# Fitting an antibody to the helices of a Picosynechococcus acetyltransferase

The surface this antibody Fv covers is mostly helical, with leucines, an isoleucine and a tyrosine lying among charged side chains. It belongs to an acetyltransferase, or possibly one domain of it, from an unclassified Picosynechococcus. Every structure and outcome here is a computational prediction, not an assay result.

Target: MSQDNTPASAEDLAAAIEELTQYRERLVTEMTDTAKKAKVKKSKMMGVLQPELEKIDNALEALKTQHASSAN

Starting antibody: VH: EVKLVESGGGLVKPGGSLKLSCAASGFSLILVRMSWIRQTPEKRLEWVATIVVMIDMAYYPDSVKGRFTISKDNARNTLYLQMSSLRSGDTALYYCTRSKISGSSLDVWGQGTTVTVSS VL: DVLMTQTPLSLPVSLGDQASISCRSSQSLLSSSGNTYVEWYLQKPGQSPKLLIYKVSNRFSGVPDRFSGSGSGTDFTLKISRVEAEDLGVYYCFQSRIMPRTFGSGTKLEIK

Numbering is sequential along each chain. Antibody residues are labelled heavy-chain or light-chain, and unlabelled residues are the target's. Each variant is built on and compared with the baseline, the best design so far.

## Variant 1

Do heavy-chain S28Q, I55F and S104W strengthen predicted binding?

Prediction: No, binding gets weaker.

In CDR-H2, heavy-chain Phe55 keeps the isoleucine's contacts with Lys55 and Ile56 and adds Leu20, Tyr23 and Ala59. In CDR-H3, heavy-chain Trp104 trades a hydrogen bond to Arg26 for packing against Tyr23, Arg26 and Glu30. Heavy-chain Gln28 hydrogen-bonds to Gln3. However, heavy-chain Met54 loses Leu63 and heavy-chain Met57 loses Lys55, so the big rings may displace their neighbours.

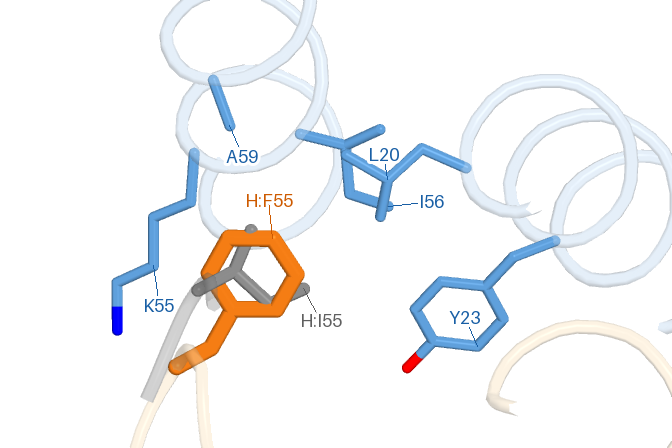
Heavy-chain I55F beside Leu20, Tyr23, Lys55, Ile56 and Ala59, with the old side chain gray, the new one orange and target residues blue. Only one of the repeated predictions is pictured each time, with dashes for its possible hydrogen bonds; some don't hold up in repeat predictions, and the text doesn't count them.

## Variant 2

What do heavy-chain S104A and light-chain S32R do to the modelled strength of the complex?

Prediction: They weaken it greatly.

Heavy-chain Ala104 cannot make the serine's hydrogen bond to Arg26. In CDR-L1, light-chain Arg32 replaces backbone and side-chain hydrogen bonds to Asp33 with a salt bridge, but brings its positive charge near Lys36. Either substitution could be responsible.

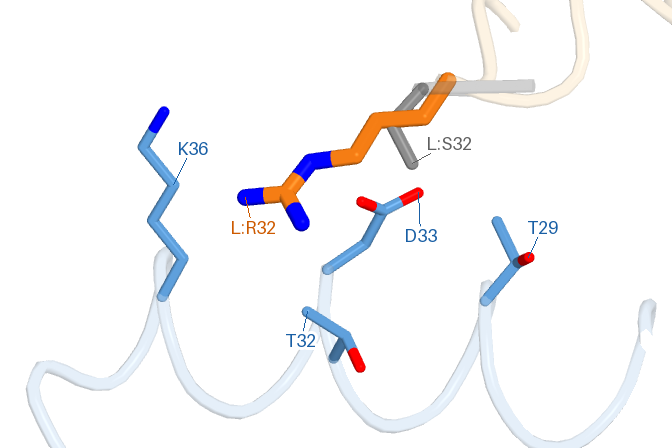
Light-chain S32R with Thr29, Thr32, Asp33 and Lys36.

## Variant 3

Do heavy-chain I55V and light-chain I98W make this a better or a worse predicted binder?

Prediction: A better binder.

The smaller heavy-chain Val55 touches Leu20 and Lys55, while nearby heavy-chain Met57 gains Tyr23 and Ile56, as though the loop now sits more snugly. In CDR-L3, light-chain Trp98 lies against Lys37, where isoleucine made no lasting contact. Both substitutions join the baseline.

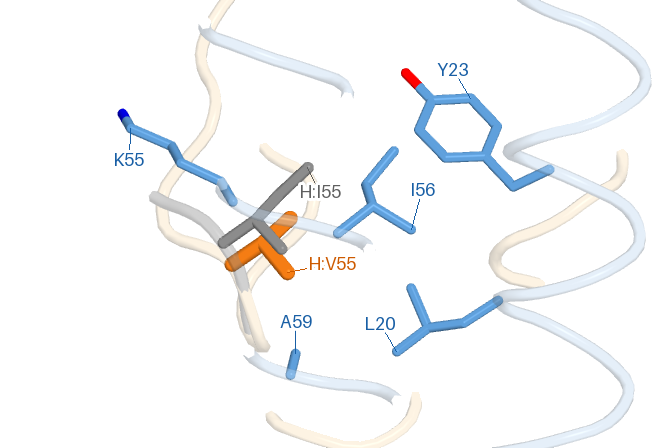
Heavy-chain I55V among Leu20, Tyr23, Lys55, Ile56 and Ala59.

## Variant 4

Will heavy-chain I101L and light-chain Y37P let the modelled antibody engage the target more strongly?

Prediction: No, far less strongly.

Heavy-chain Leu101 still meets Glu19 and Leu20, but lacks the isoleucine's Tyr23 contact and backbone hydrogen bond to Glu19. Light-chain Pro37 gives up the tyrosine's packing against Arg26, and light-chain Ser96 loses a hydrogen bond to that arginine. Loosening both central contacts probably explains the drop.

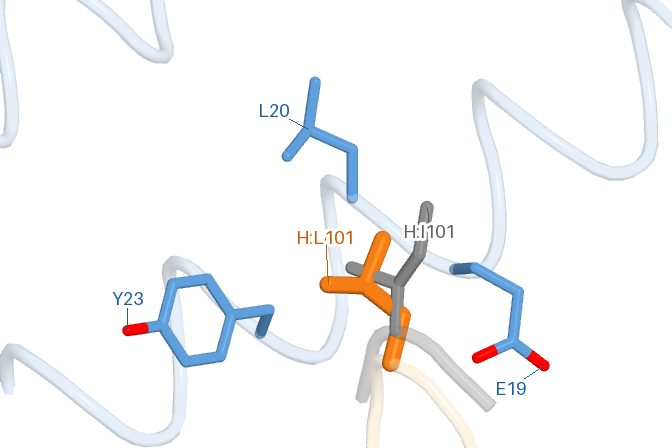
Heavy-chain I101L with Glu19, Leu20 and Tyr23.

## Variant 5

Do heavy-chain M57I and light-chain W98I strengthen predicted binding?

Prediction: No, it weakens.

Heavy-chain Ile57 retains Glu52, Lys55 and Ile56 but misses Tyr23, which the longer methionine reached. Light-chain Ile98 leaves Lys37, and heavy-chain Tyr59 loses its hydrogen bond to Glu52. This pairing cannot tell us which loss matters.

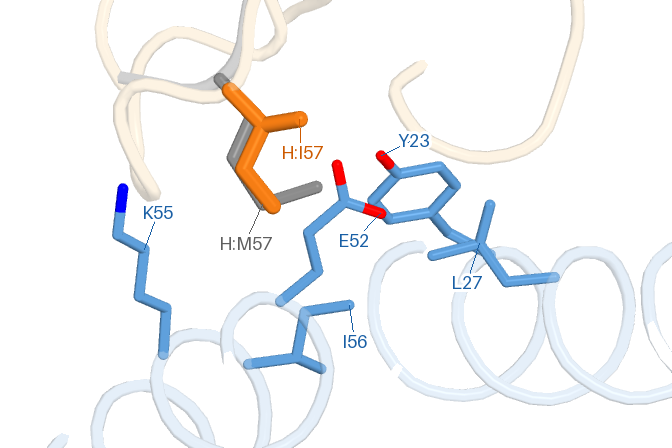
Heavy-chain M57I near Tyr23, Leu27, Glu52, Lys55 and Ile56.

## Variant 6

What do heavy-chain R33I and Y59E, with light-chain S96R, do to the modelled complex?

Prediction: They weaken it severely.

No reliable binding pose emerges, so only the old contacts offer clues. Heavy-chain Tyr59 hydrogen-bonded to Tyr23 and Glu52, and light-chain Ser96 to Arg26. Their replacements could set glutamate against glutamate and arginine against arginine, outweighing any relief from removing heavy-chain Arg33's positive charge near Arg26.

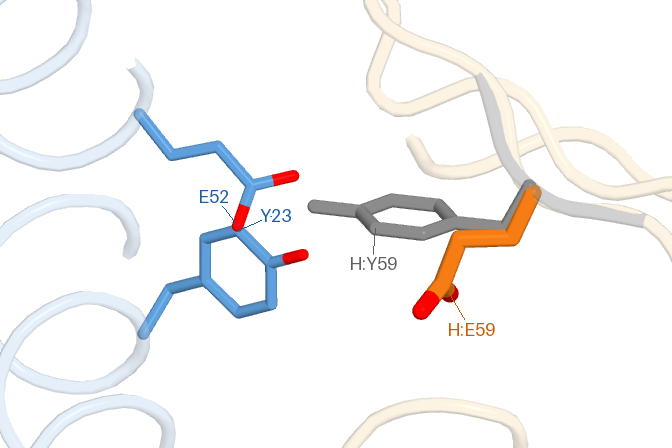
Heavy-chain Y59E, laid onto the baseline's pose, with Tyr23 and Glu52.

## Variant 7

Is the predicted binder better or worse with heavy-chain S104L and light-chain R97V?

Prediction: Much worse.

Heavy-chain Leu104 rests against Arg26, which the baseline serine only grazes. Light-chain Val97, though, forfeits the arginine's salt bridge to Asp33, a plausible source of the damage. Heavy-chain Tyr59 also loses Glu52, and heavy-chain Ser102 loses Tyr23.

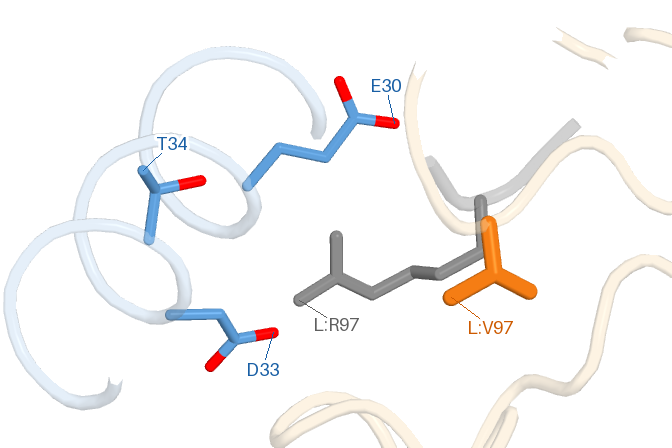
Light-chain R97V near Glu30, Asp33 and Thr34.

## Variant 8

Will heavy-chain L31F and M57I, with light-chain R101S, give stronger predicted engagement?

Prediction: Yes, stronger.

In CDR-H1, heavy-chain Phe31 meets Ala16, whereas leucine met Asp12. A nonpolar side chain plausibly prefers that small hydrophobic partner. Heavy-chain Ile57 again misses Tyr23 and heavy-chain Tyr59 again loses Glu52, so those contacts appear dispensable. Light-chain position 101 has no stable target contact either way. No substitution can be credited alone, and all three enter the baseline.

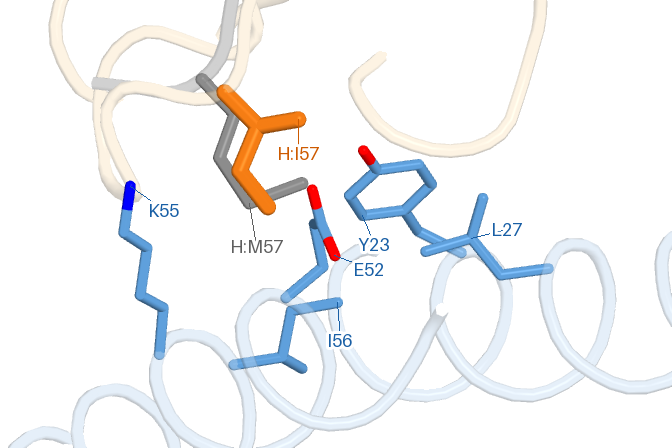
Heavy-chain M57I beside Tyr23, Leu27, Glu52, Lys55 and Ile56.

## Variant 9

Do heavy-chain I57E, I101S and G103E strengthen predicted binding?

Prediction: No, it gets far weaker.

The complex has no dependable pose. Heavy-chain Ile57 had covered Glu52, Lys55 and Ile56, and heavy-chain Ile101 had covered Glu19, Leu20 and Tyr23. Polar replacements likely sacrifice that packing, while the new glutamates risk repulsion from Glu52 and Glu19.

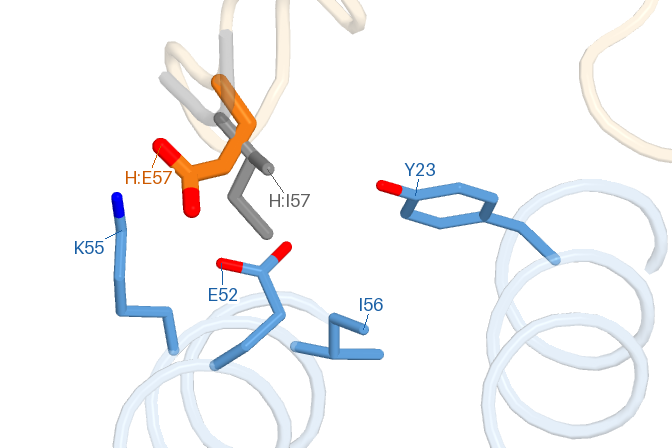
Heavy-chain I57E with Tyr23, Glu52, Lys55 and Ile56.

## Variant 10

What do heavy-chain A58K and light-chain W98I do to the complex's computed strength?

Prediction: Nothing notable.

Heavy-chain position 58 stays clear of the target as alanine or lysine. Light-chain Ile98 drops the tryptophan's contact with Lys37, which suggests that this contact adds little here.

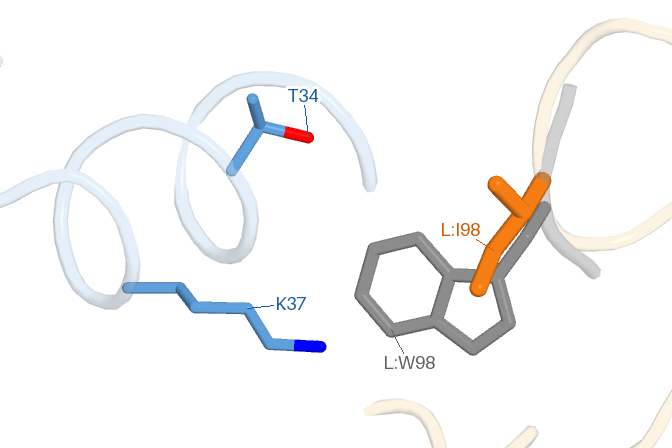
Light-chain W98I near Thr34 and Lys37.

## Variant 11

Do heavy-chain F27G and light-chain S31R yield a better or a worse predicted binder?

Prediction: A far worse one.

Light-chain Ser31 only brushed Thr29 and Asp33. The arginine forms a salt bridge with Glu30 but presses against the like-charged Arg26, which loses its contacts with light-chain Tyr37 and Ser96. Heavy-chain position 27 has no lasting target contact, though glycine there could also destabilize CDR-H1.

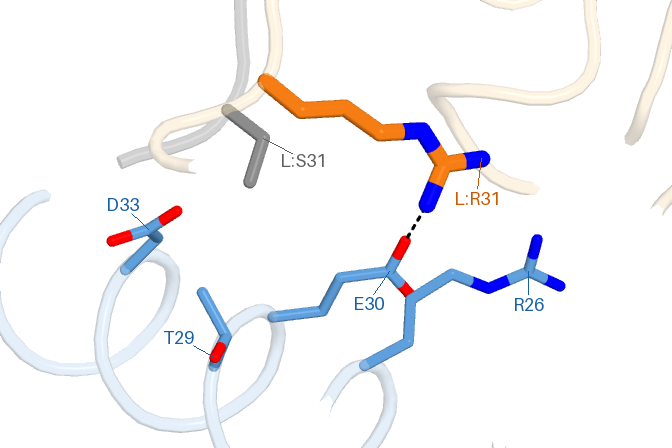
Light-chain S31R among Arg26, Thr29, Glu30 and Asp33.

## Variant 12

Will heavy-chain M54I and light-chain S31D make the modelled antibody bind more strongly?

Prediction: No, about as strongly.

Heavy-chain Ile54 adds Leu20 to the methionine's Leu63 contact, while heavy-chain Ile57 loses Ile56. Light-chain Asp31 leans on Thr29, and light-chain Ser33 gains a hydrogen bond to it. These shifts may simply balance out.

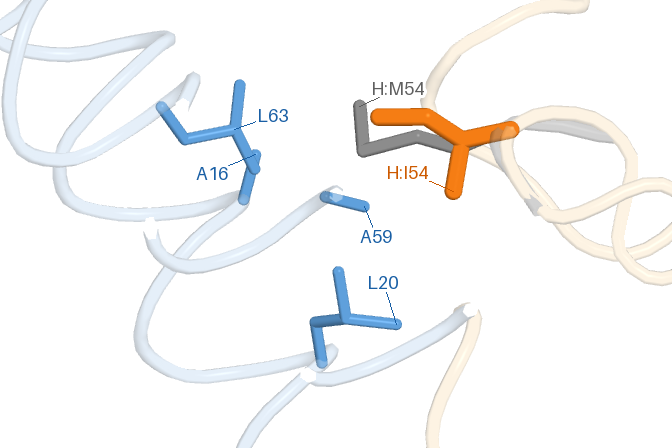
Heavy-chain M54I with Ala16, Leu20, Ala59 and Leu63.

## Variant 13

Do heavy-chain M54I and light-chain W98I strengthen predicted binding?

Prediction: No, it stays about the same.

Heavy-chain Ile54 again spans Leu20 and Leu63, light-chain Ile98 releases Lys37, and heavy-chain Ser104 regains its hydrogen bond to Arg26. The leucine patch seems content with either methionine or isoleucine.

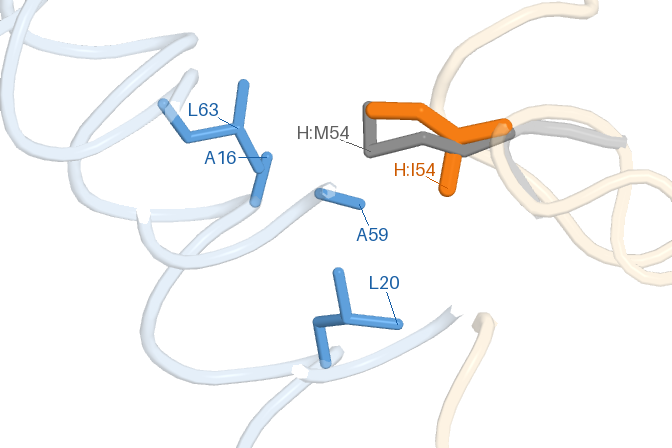
Heavy-chain M54I near Ala16, Leu20, Ala59 and Leu63.

## Variant 14

What do heavy-chain M54I and light-chain S31D and S33K do to computed binding?

Prediction: Very little.

This is variant 12 plus light-chain Lys33, which lies against Thr29 without the hydrogen bond that serine made there. The similar outcome suggests a tolerant position.

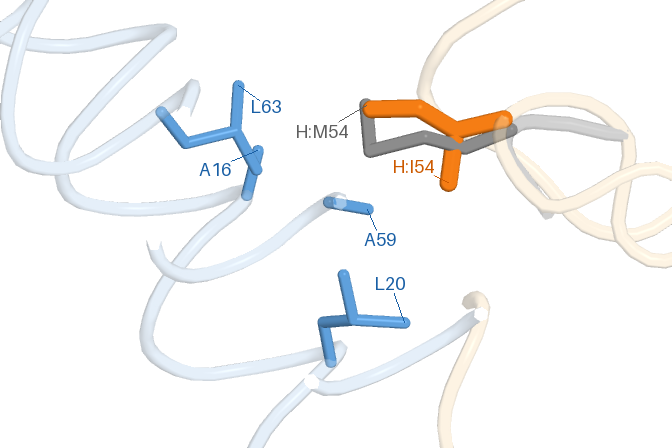
Heavy-chain M54I beside Ala16, Leu20, Ala59 and Leu63.

## Variant 15

Do heavy-chain M54I and light-chain S31D and W98I make a better or a worse predicted binder?

Prediction: Neither; it stays comparable.

The Leu20 and Thr29 contacts of variant 12 return, and the tryptophan's contact with Lys37 disappears. Once more, that ring looks optional.

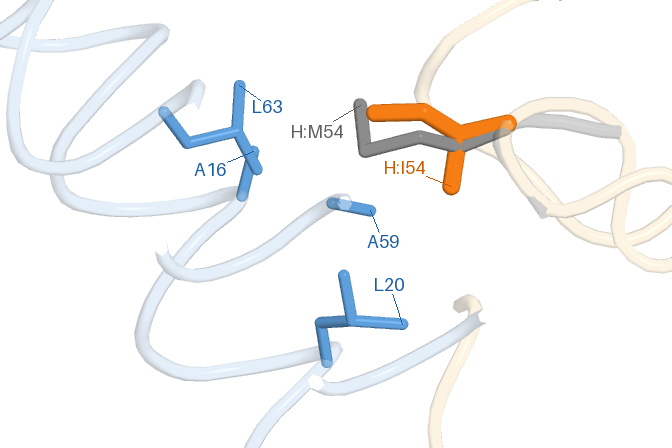
Heavy-chain M54I among Ala16, Leu20, Ala59 and Leu63.

## Variant 16

Will heavy-chain S28K, K100T and S104I give stronger modelled engagement?

Prediction: No, about the same.

Heavy-chain Lys28 reaches the backbone of Thr6, where serine had no partner. Heavy-chain Thr100 keeps the lysine's packing against Glu19 and adds a hydrogen bond, while heavy-chain Ile104 skims Arg26 as serine did. Heavy-chain Ser102 loses its Gln22 hydrogen bond and its packing against Glu19, perhaps cancelling the gains.

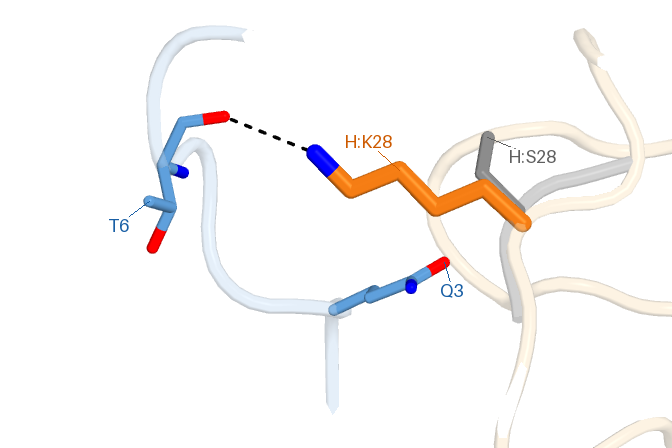
Heavy-chain S28K with Gln3 and Thr6.

## What this target wants

Variant 8 is the best design overall and is predicted to bind far better than the starting antibody. It carries heavy-chain L31F, I55V and M57I, plus light-chain I98W and R101S.

Final antibody: VH: EVKLVESGGGLVKPGGSLKLSCAASGFSLIFVRMSWIRQTPEKRLEWVATIVVMVDIAYYPDSVKGRFTISKDNARNTLYLQMSSLRSGDTALYYCTRSKISGSSLDVWGQGTTVTVSS VL: DVLMTQTPLSLPVSLGDQASISCRSSQSLLSSSGNTYVEWYLQKPGQSPKLLIYKVSNRFSGVPDRFSGSGSGTDFTLKISRVEAEDLGVYYCFQSRWMPSTFGSGTKLEIK

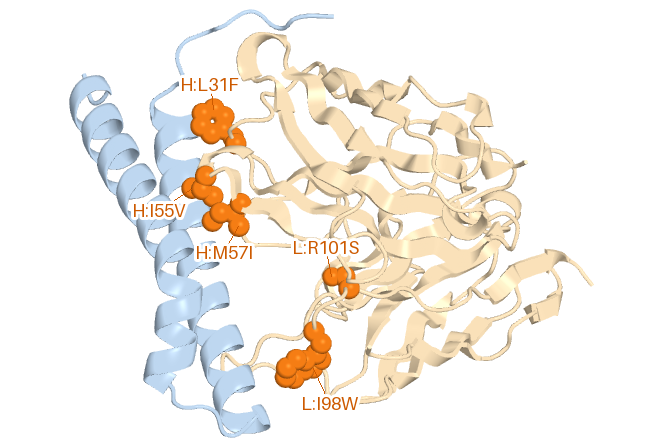
The final complex, with the target pale blue, the antibody pale orange and side chains that differ from the start as orange spheres.

Although the substitutions came in groups, the predictions favor moderately sized nonpolar side chains over Leu20, Tyr23, Ile56 and Leu63. On the heavy chain, that means valine at 52 and 55, isoleucine at 57 and 101, and methionine or isoleucine at 54, with Phe31 covering Ala16.

They also favor keeping the polar network. Heavy-chain Tyr59 hydrogen-bonds to Tyr23, and heavy-chain Ser102 to Glu19, Gln22 and Arg26. Light-chain Tyr37 and Ser96 hold Arg26, while light-chain Ser32 and Arg97 hold Asp33. Light-chain positions 33 and 98 appear more forgiving.

The changes to avoid are those seen in the poorest predicted binders: new arginines near Arg26 or Lys36, glutamates near Glu19 or Glu52, and loss of the side chains that hold Tyr23, Arg26 and Asp33 at heavy-chain 101 and light-chain 37 and 97. In these models, a new salt bridge or extra bulk is no guarantee of tighter binding.